# A minibinder for ParA, mutation by mutation

The target is the bacterial chromosome partitioning protein ParA, possibly a single domain of it: MPTISLASSKGGAGKSTTAVVLATELAARGATVTLIDADPNQPVVRWSRKAGKPEGVTVIGDVTEETVSEVIDEAAGQTQFVIVDLEGTASVMVAYAMSRSDLVIIPMQGSELDGVEAAKVIGFIRRQEKAYKLSIPYAVLFTKTPFHNG

The starting design is a 63-residue minibinder: MTKREAAEIIRRRTGVDVPLDPPGFVEIPDLPPPPDETPEERARRAQFEGMLAAMRGHGLPIQ

A model of the two together, with the target as the first chain:
């Protein structure tokens, strides 16, 4: 079923939090979800151990560039959603995960620095599309809300 | 013709509701906000709604 990647060019709690929000809110609405932690720091795996994941969420860690494509494909046969938490823009793992994704979500908090980082992710996506003749749909989403700014 | 359109035709002609929870589509119901929603909870819900809208806008099989 659909595979969604969360991507940024730098590490940070906002990306991993966003992946957890997507997974847990989908599960609360009756969906089954595989959440793949492809961040070297494994923040999603740590979250799952401490917080107790909802029943509909399966967390997978310990993916490598050699396994990530197969892990995504197998998960897509098992759950209604596959969510991949990615870090960085310079690894083969990130490229492979994006090529298996139906949508890449690029979270951004709205600072000028966040805009520069989102542009790096977009640039990386476009280079992968050109190099491999792929289509990699993406969306930039602001994680800052009106009452956070208000 | 979409599954929703076909199911609507059947409903209008027969009064029978055809389930739209097929293997190829996932229905994601709207949940009301919890009572006494905190600002953090509201932000989390708004973030989710934005992501869901992006997924629907890119043609993912979600209803």
């Amino acid at each position: 079923m659909p595979t969604i990647s969360l991507a940024s060019s730098k590490g940070g709690a906002g990306k991993s939090t966003t992946a957890v929000v997507l997974a847990t809110e989908l599960a609360a609405r009756g969906a089954t979800v595989t959440l793949i932690d492809a961040d070297p720091n494994q923040p999603v795996v740590r979250w799952s151990r401490k917080a107790g994941k909802p029943e509909g969420v399966t967390v997978i860690g310990d993916v490598t560039e050699e396994t990530v494509s197969e892990v995504i494909d197998e998960a897509a046969g098992q759950t209604q959603f596959v969510i991949v938490d990615l870090e960085g823009t310079a690894s083969v793992m990130v490229a492979y995960a994006m090529s298996r994704s139906d949508l890449v979500i690029i979270p951004m908090q709205g600072s000028e620095l966040d805009g520069v980082e989102a542009a790096k992710v977009i640039g990386f996506i476009r280079r992968q599309e050109k190099a491999y003749k792929l289509s990699i749909p993406y969306a930039v989403l602001f994680t800052k809300t009106p009452f956070h700014n208000g | 013709m979409t599954k929703r359109e076909a199911a609507e035709i059947i409903r209008r002609r027969t009064g029978v509701d055809v389930p739209l929870d097929p293997p190829g589509f996932v229905e994601i119901p709207d949940l009301p906000p919890p009572p006494d929603e905190t600002p953090e909870e509201r932000a989390r819900r708004a973030q989710f709604e934005g992501m869901l809208a992006a997924m629907r806008g890119h043609g993912l099989p979600i209803q």

The site on ParA includes strand residues such as Ile4, Phe81, Leu103, Ile105 and Ala139 to Thr143, along with helical stretches from Thr17 to Arg29 and from Glu112 to Arg126. Much of it is hydrophobic. The binder has two helices joined by a long loop.

All structures and binding changes here come from a computational model that judges predicted interfaces, and none is measured. Each mutant is made from, and compared with, the best design so far, called the incumbent.

## Pro29His + Leu60Tyr

Pro29His + Leu60Tyr is predicted to impair binding. In the starting design, loop residue Pro29 has no lasting target contact, while Leu60, in the binder's tail, rests against target Pro2 and Ile4. Tyrosine may be too bulky there, or the loop may miss proline's stiffness. The mutant's placement is too uncertain to tell.

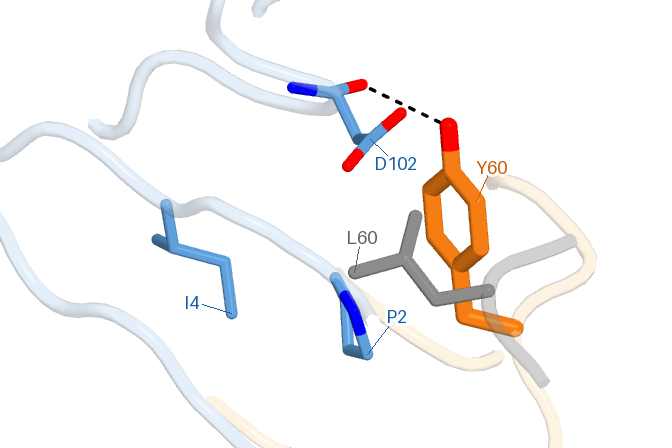
Leu60Tyr near target Pro2, Ile4 and Asp102, with the old side chain gray, the new one orange and target residues blue. Here and below, any dashes link polar atoms that lie close in one sampled model; the description keeps to bonds found in a majority of the models.

## Asp36Gly + Gln47Leu

The model predicts improved binding for Asp36Gly + Gln47Leu, which becomes the incumbent. On the second helix, Gln47 trades its hydrogen bond to target Thr18 for leucine packing against Thr18 and Val21. Covering these nonpolar surfaces plausibly explains the gain. Loop position 36 makes no stable contact either way, though an indirect contribution remains possible.

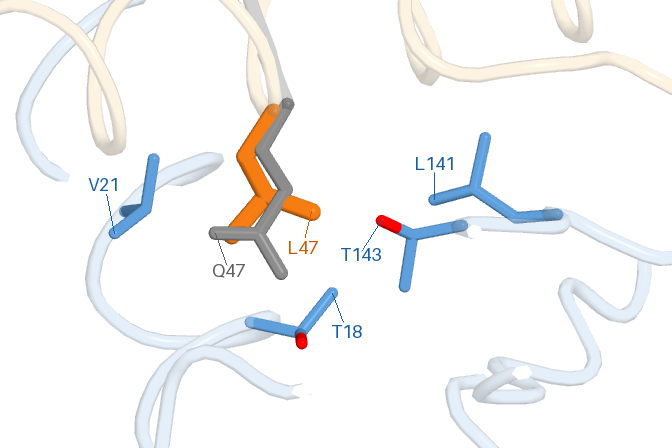
Gln47Leu beside target Thr18 and Val21.

## Ile10Val + Ala54Ile

Ile10Val + Ala54Ile leaves predicted binding about the same and is not kept. On the first helix, Val10 preserves the contacts with target Ala119 and Ile122. On the second, Ala54 only grazes target Leu103 and Ala139, whereas isoleucine presses against both, plus Ile105 and Leu141. Possibly offsetting this, binder His58 loses its hydrogen bond to the backbone of target Tyr138, and binder Val26 leaves Leu141.

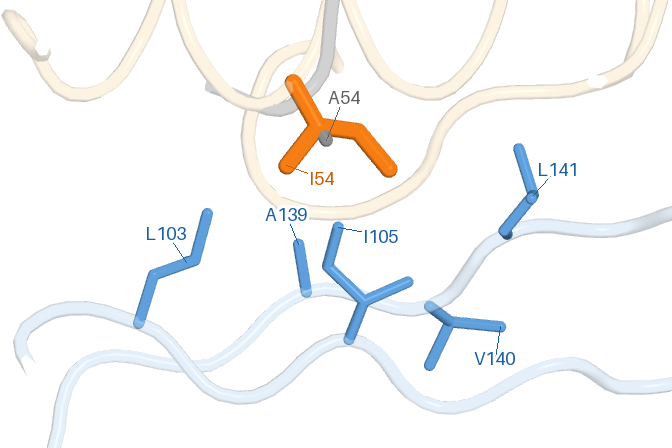
Ala54Ile among target Leu103, Ile105, Ala139 and Leu141.

## Arg13Glu + Val16Ile

With Arg13Glu + Val16Ile, predicted binding hardly changes, and the incumbent stays. Position 13, on the first helix, lies against target Val116 and Ala119 with either charge, suggesting that the side chain's carbon stem does the packing. In the loop, Ile16 meets target Ile122 and Arg126 as valine does. Binder Arg12 gains a salt bridge to target Glu112, while binder Met1 loses a backbone hydrogen bond to Gly110.

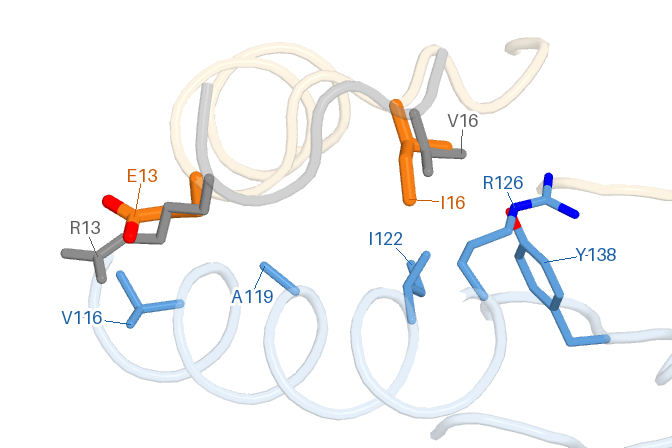
Arg13Glu and Val16Ile with target Val116, Ala119, Ile122 and Arg126.

## Ala53Val + Ile62Val

Ala53Val + Ile62Val is predicted to improve binding, and both mutations are carried forward. In the tail, Ile62 only brushes target Phe81, but the smaller valine settles against the ring, perhaps because it fits more easily. Binder Glu27 also gains contact with target Phe142. Position 53, on the second helix, stays clear of the target, and its share of the gain is unknown.

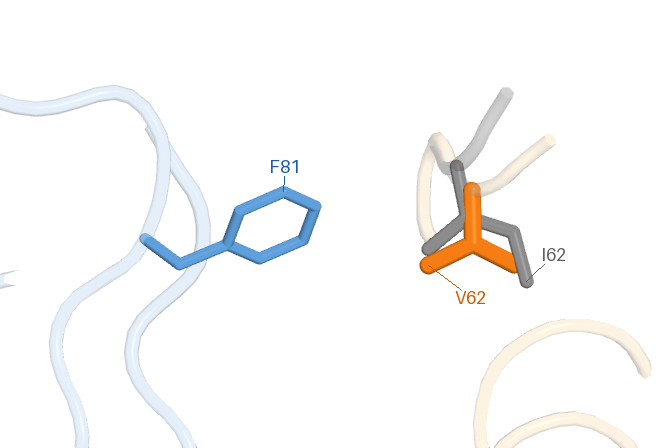
Ile62Val next to target Phe81.

## Arg13His + Met55Glu

Arg13His + Met55Glu is predicted to impair binding severely. Met55, on the second helix, nestles against target Ile4 and Leu22, whereas glutamate only skims the surrounding hydrophobic residues. Placing a charge there is the likely cost. Binder Phe48 and Met51 also lose some of their contacts, and His13 keeps target Ala119 but loses Val116, so the damage may be shared.

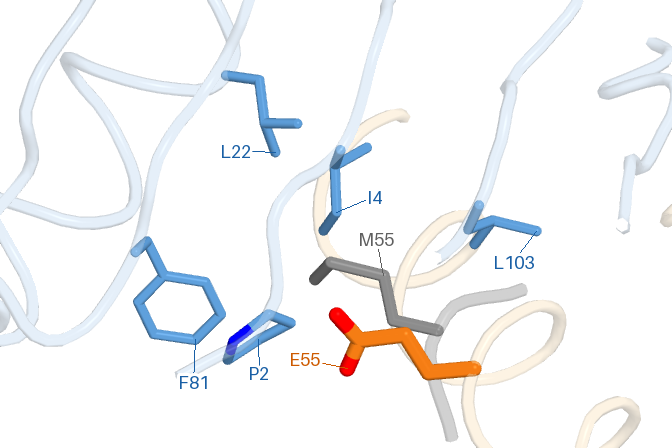
Met55Glu among target Ile4, Leu22, Phe81 and Leu103.

## Ile28Val

On its own, Ile28Val is predicted to impair binding. Both residues at this loop position contact target Leu141 and Thr143 and form a backbone hydrogen bond with Phe142. Valine is one carbon smaller and may fill the space less well, but the contacts show no clear cause.

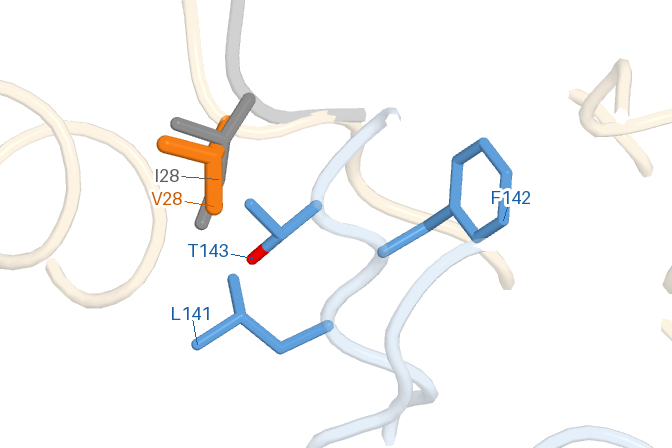
Ile28Val alongside target Leu141, Phe142 and Thr143.

## Val18Asp + Glu27Arg

For Val18Asp + Glu27Arg, the prediction is greatly impaired binding. Both sit in the long loop. Val18 lightly touches target Ile122, Tyr138 and Val140, and Glu27 lies against Phe142 while forming a salt bridge with Lys144. Neither replacement holds a contact, and binder Val26 and Ile28 lose their backbone hydrogen bonds to Phe142. Arginine may be repelled by the lysine, and aspartate is poorly suited to a hydrophobic surface. Either could unsettle the loop.

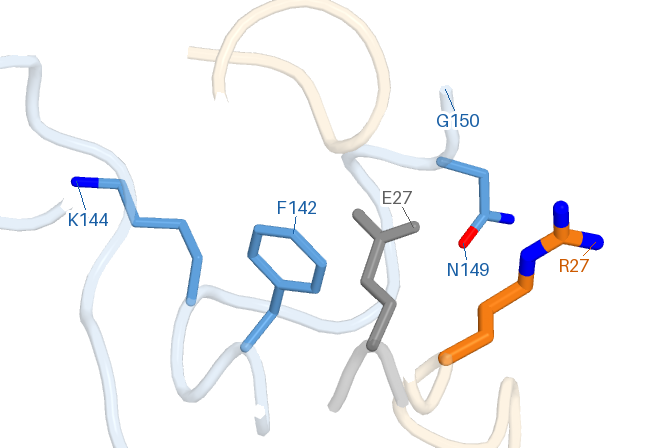
Glu27Arg near target Phe142 and Lys144.

## Ala6Phe + Ala54Ile

Ala6Phe + Ala54Ile makes little difference to predicted binding and is dropped. On the first helix, Ala6 contacts target Met108, and phenylalanine extends to Gly115, Ala118 and Val140 too. Ile54 again spreads over the target's strands, and binder His58 again loses its hydrogen bond. Touching more residues does not necessarily make a better interface.

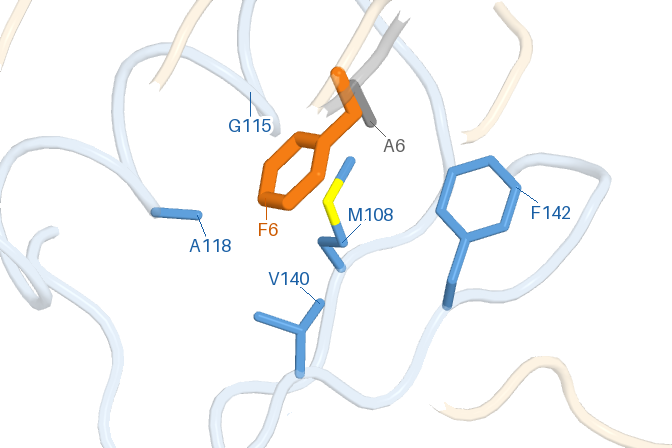
Ala6Phe with target Met108, Gly115, Ala118 and Val140.

## Glu27Ser + Gly50Ala

Predicted binding holds steady with Glu27Ser + Gly50Ala, so the incumbent remains. Serine gives up the salt bridge to target Lys144 and scarcely reaches Phe142. On the second helix, Ala50 only grazes target Leu141, as glycine does. The salt bridge therefore looks dispensable, unless alanine's preference for helices masks its loss.

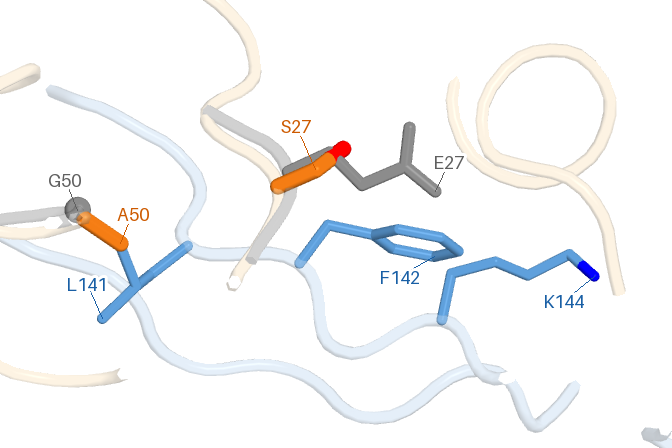
Glu27Ser and Gly50Ala near target Leu141, Phe142 and Lys144.

## Ala6Met

Ala6Met has no appreciable effect on predicted binding and is set aside. The flexible methionine keeps target Met108 and adds Gly110, Ser111, Asp114 and Phe142. Some of these neighbors are polar and may offer it little. The hydrogen bond from binder His58 also disappears, showing that this can happen without a mutation at position 54.

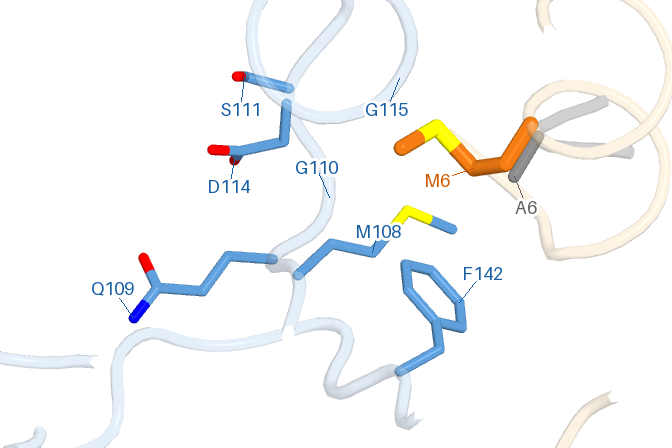
Ala6Met among target Met108, Gly110, Ser111, Asp114 and Phe142.

## Ala43Leu + Ala54Val

The model finds essentially unchanged binding for Ala43Leu + Ala54Val, and neither is kept. On the second helix, Leu43 reaches target Phe147 where alanine has no stable partner, and Val54 contacts Leu103, Ile105 and Ala139. Meanwhile binder Leu47 loses target Thr18, and His58 loses its hydrogen bond. The gains and losses may cancel.

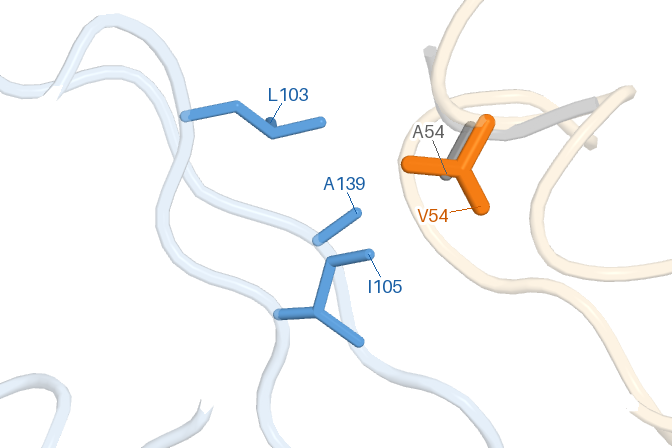
Ala54Val against target Leu103, Ile105 and Ala139.

## Glu27Thr + Met55Ile

Glu27Thr + Met55Ile is predicted to impair binding. Like serine, Thr27 loses the salt bridge and barely reaches target Phe142. Ile55 retains target Ile4 and Leu22, but binder Leu60 shifts from Ile4 to Asp102. Since serine appears tolerated at 27, suspicion falls on Ile55, whose branched shape may fit less well than methionine's flexible chain. Threonine is branched too, however, and cannot be excluded.

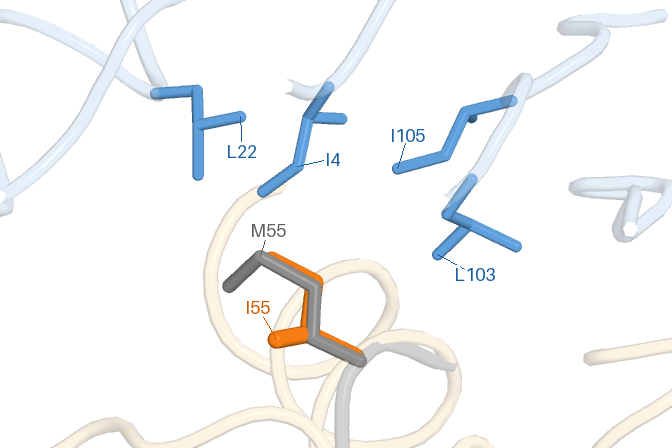
Met55Ile with target Ile4, Leu22, Leu103 and Ile105.

## Gly24Pro

Gly24Pro brings a large predicted impairment of binding. This loop position keeps its backbone hydrogen bond to target Val140 and adds contact with Tyr138, while binder Met55 loses target Leu22. Glycine allows backbone angles that other residues resist and takes up very little room, so proline may strain or crowd the loop where it meets the target's strand.

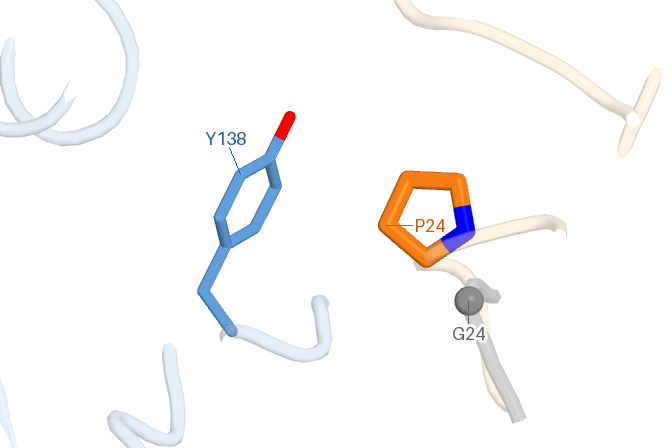
Gly24Pro beside target Tyr138.

## Gly50Pro

Gly50Pro is predicted to improve binding and joins the incumbent. Its ring sits against target Leu141, which glycine and alanine only graze, and this hydrophobic contact may account for the gain. The result is surprising, because proline usually disrupts helices and binder Ile28 loses its contacts with target Leu141, Phe142 and Thr143. Those Ile28 contacts appear unnecessary in this arrangement.

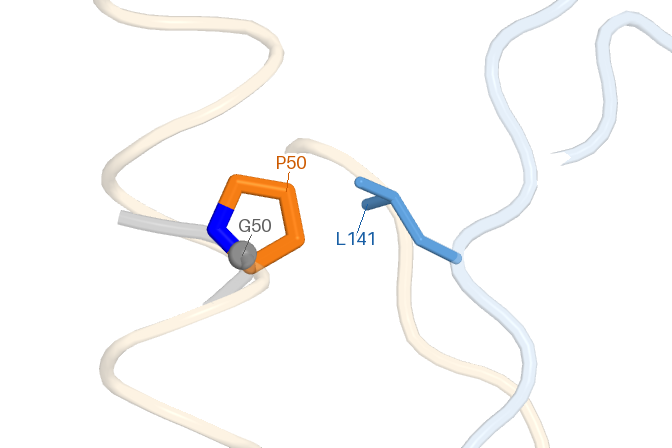
Gly50Pro against target Leu141.

## Thr14Met

With Thr14Met, binding is predicted to be badly impaired. Both residues, at the end of the first helix, contact target Ala119, so the contacts do not explain the loss. The longer methionine might crowd the adjoining target helix, or threonine's hydroxyl might help cap the binder's own helix.

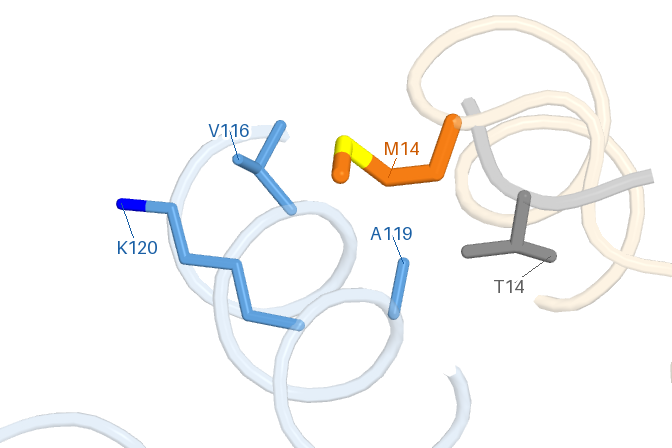
Thr14Met near target Val116, Ala119 and Lys120, with the old binder laid onto the new pose.

## Thr2Phe + Leu47Tyr

The prediction for Thr2Phe + Leu47Tyr is impaired binding. Near the binder's N-terminus, Phe2 leans on target Lys144, where threonine only brushes Phe142. Tyr47 contacts target Phe147 instead of leucine's partner Val21, and binder Arg44 loses both Val21 and its hydrogen bond to target Thr24. Tyrosine may be too large for this spot, although Phe2 could contribute.

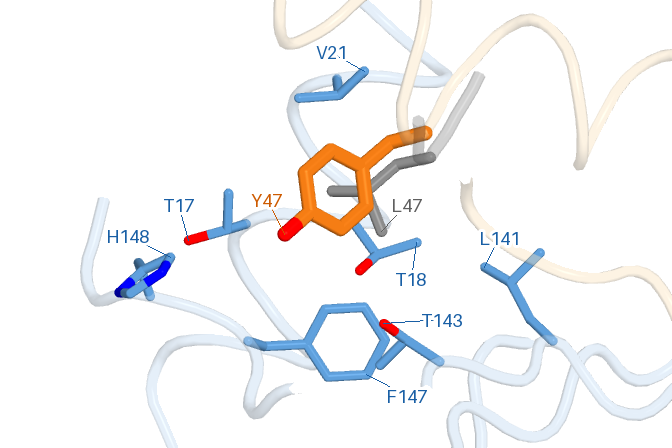
Leu47Tyr with target Thr18, Val21 and Phe147.

## Ala6Val

Ala6Val leaves predicted binding much as it is and is not adopted. Valine contacts target Met108 just as alanine does. Elsewhere, binder Leu47 gains target Thr143 and binder Phe25 loses Phe142. Together with methionine and phenylalanine, this suggests that position 6 has spare room but gains little from filling it.

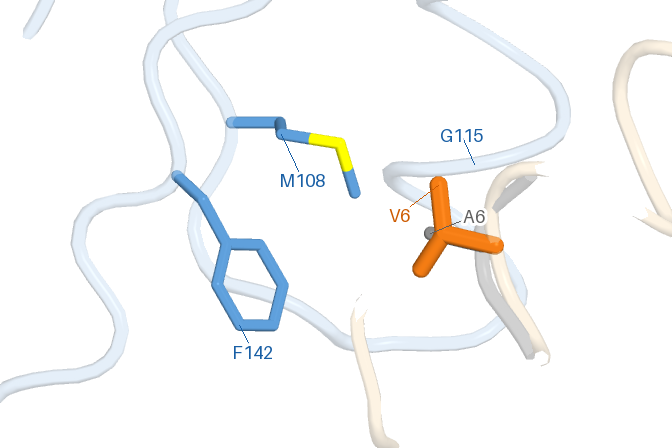
Ala6Val near target Met108, Gly115 and Phe142.

## Arg13Phe + Gly24Ile

Arg13Phe + Gly24Ile is predicted to impair binding sharply. Phe13 retains target Val116 and Ala119. Ile24, like proline, keeps the backbone hydrogen bond to target Val140 and adds contact with Tyr138. That resemblance points to the loss of glycine as the likelier cause, though Phe13 is never tested alone.

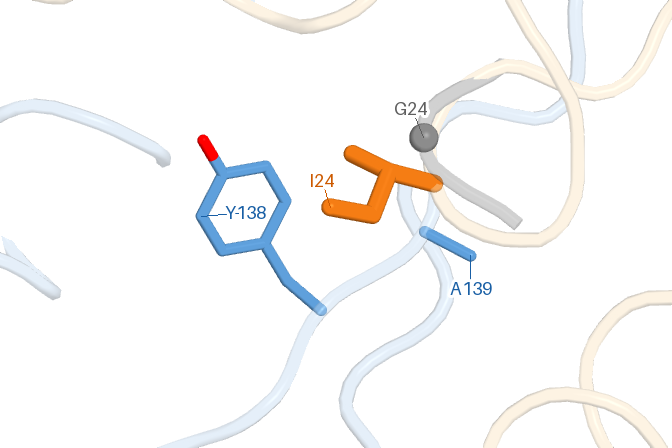
Gly24Ile beside target Tyr138 and Ala139.

## The resulting design

The best design overall carries Asp36Gly + Gln47Leu + Gly50Pro + Ala53Val + Ile62Val. It has a confidently modelled interface and is predicted to bind far better than the starting design.

Its sequence is: MTKREAAEIIRRRTGVDVPLDPPGFVEIPDLPPPPGETPEERARRALFEPMLVAMRGHGLPVQ

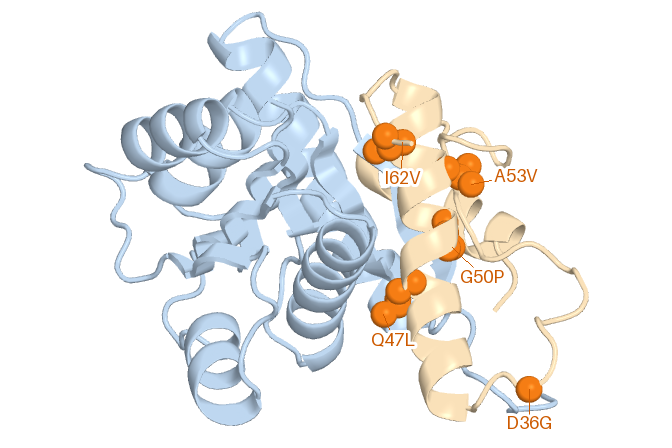
The final complex, with the target pale blue, the binder pale orange and side chains that differ from the start as orange spheres.

## What ParA wants from a binder

The predictions favor a hydrophobic face on the binder's second helix and tail. Leu47 covers target Val21, Phe48 lies against Leu22 and Leu26, Pro50 meets Leu141, and Met51 reaches Leu22, Ile105 and Leu141. Met55, Leu60 and Val62 cover the patch around target Ile4 and Phe81. Binder Arg44 adds a salt bridge to target Glu25 and a hydrogen bond to Thr24. Some of these residues, including Arg44, Phe48 and Met51, are never varied, so their importance is inferred from contacts alone.

In the long loop, the predictions favor glycine at 24 and isoleucine over valine at 28, with the backbone of binder residues 24 and 26 bonded to target Val140 and Phe142. On the first helix, Ile10, Arg13 and Thr14 gather around target Ala119, and threonine is strongly preferred to methionine at 14.

Extra bulk at binder positions 6, 43 and 54 brings no clear predicted benefit. The predictions argue against proline at 24 and methionine at 14. With less certainty, because these come from paired mutations, they also disfavor isoleucine at 24, aspartate at 18, arginine or threonine at 27, glutamate or isoleucine at 55, and tyrosine at 47 or 60. Overall, they favor modestly sized nonpolar side chains that fit the target's hydrophobic patches without displacing their neighbors.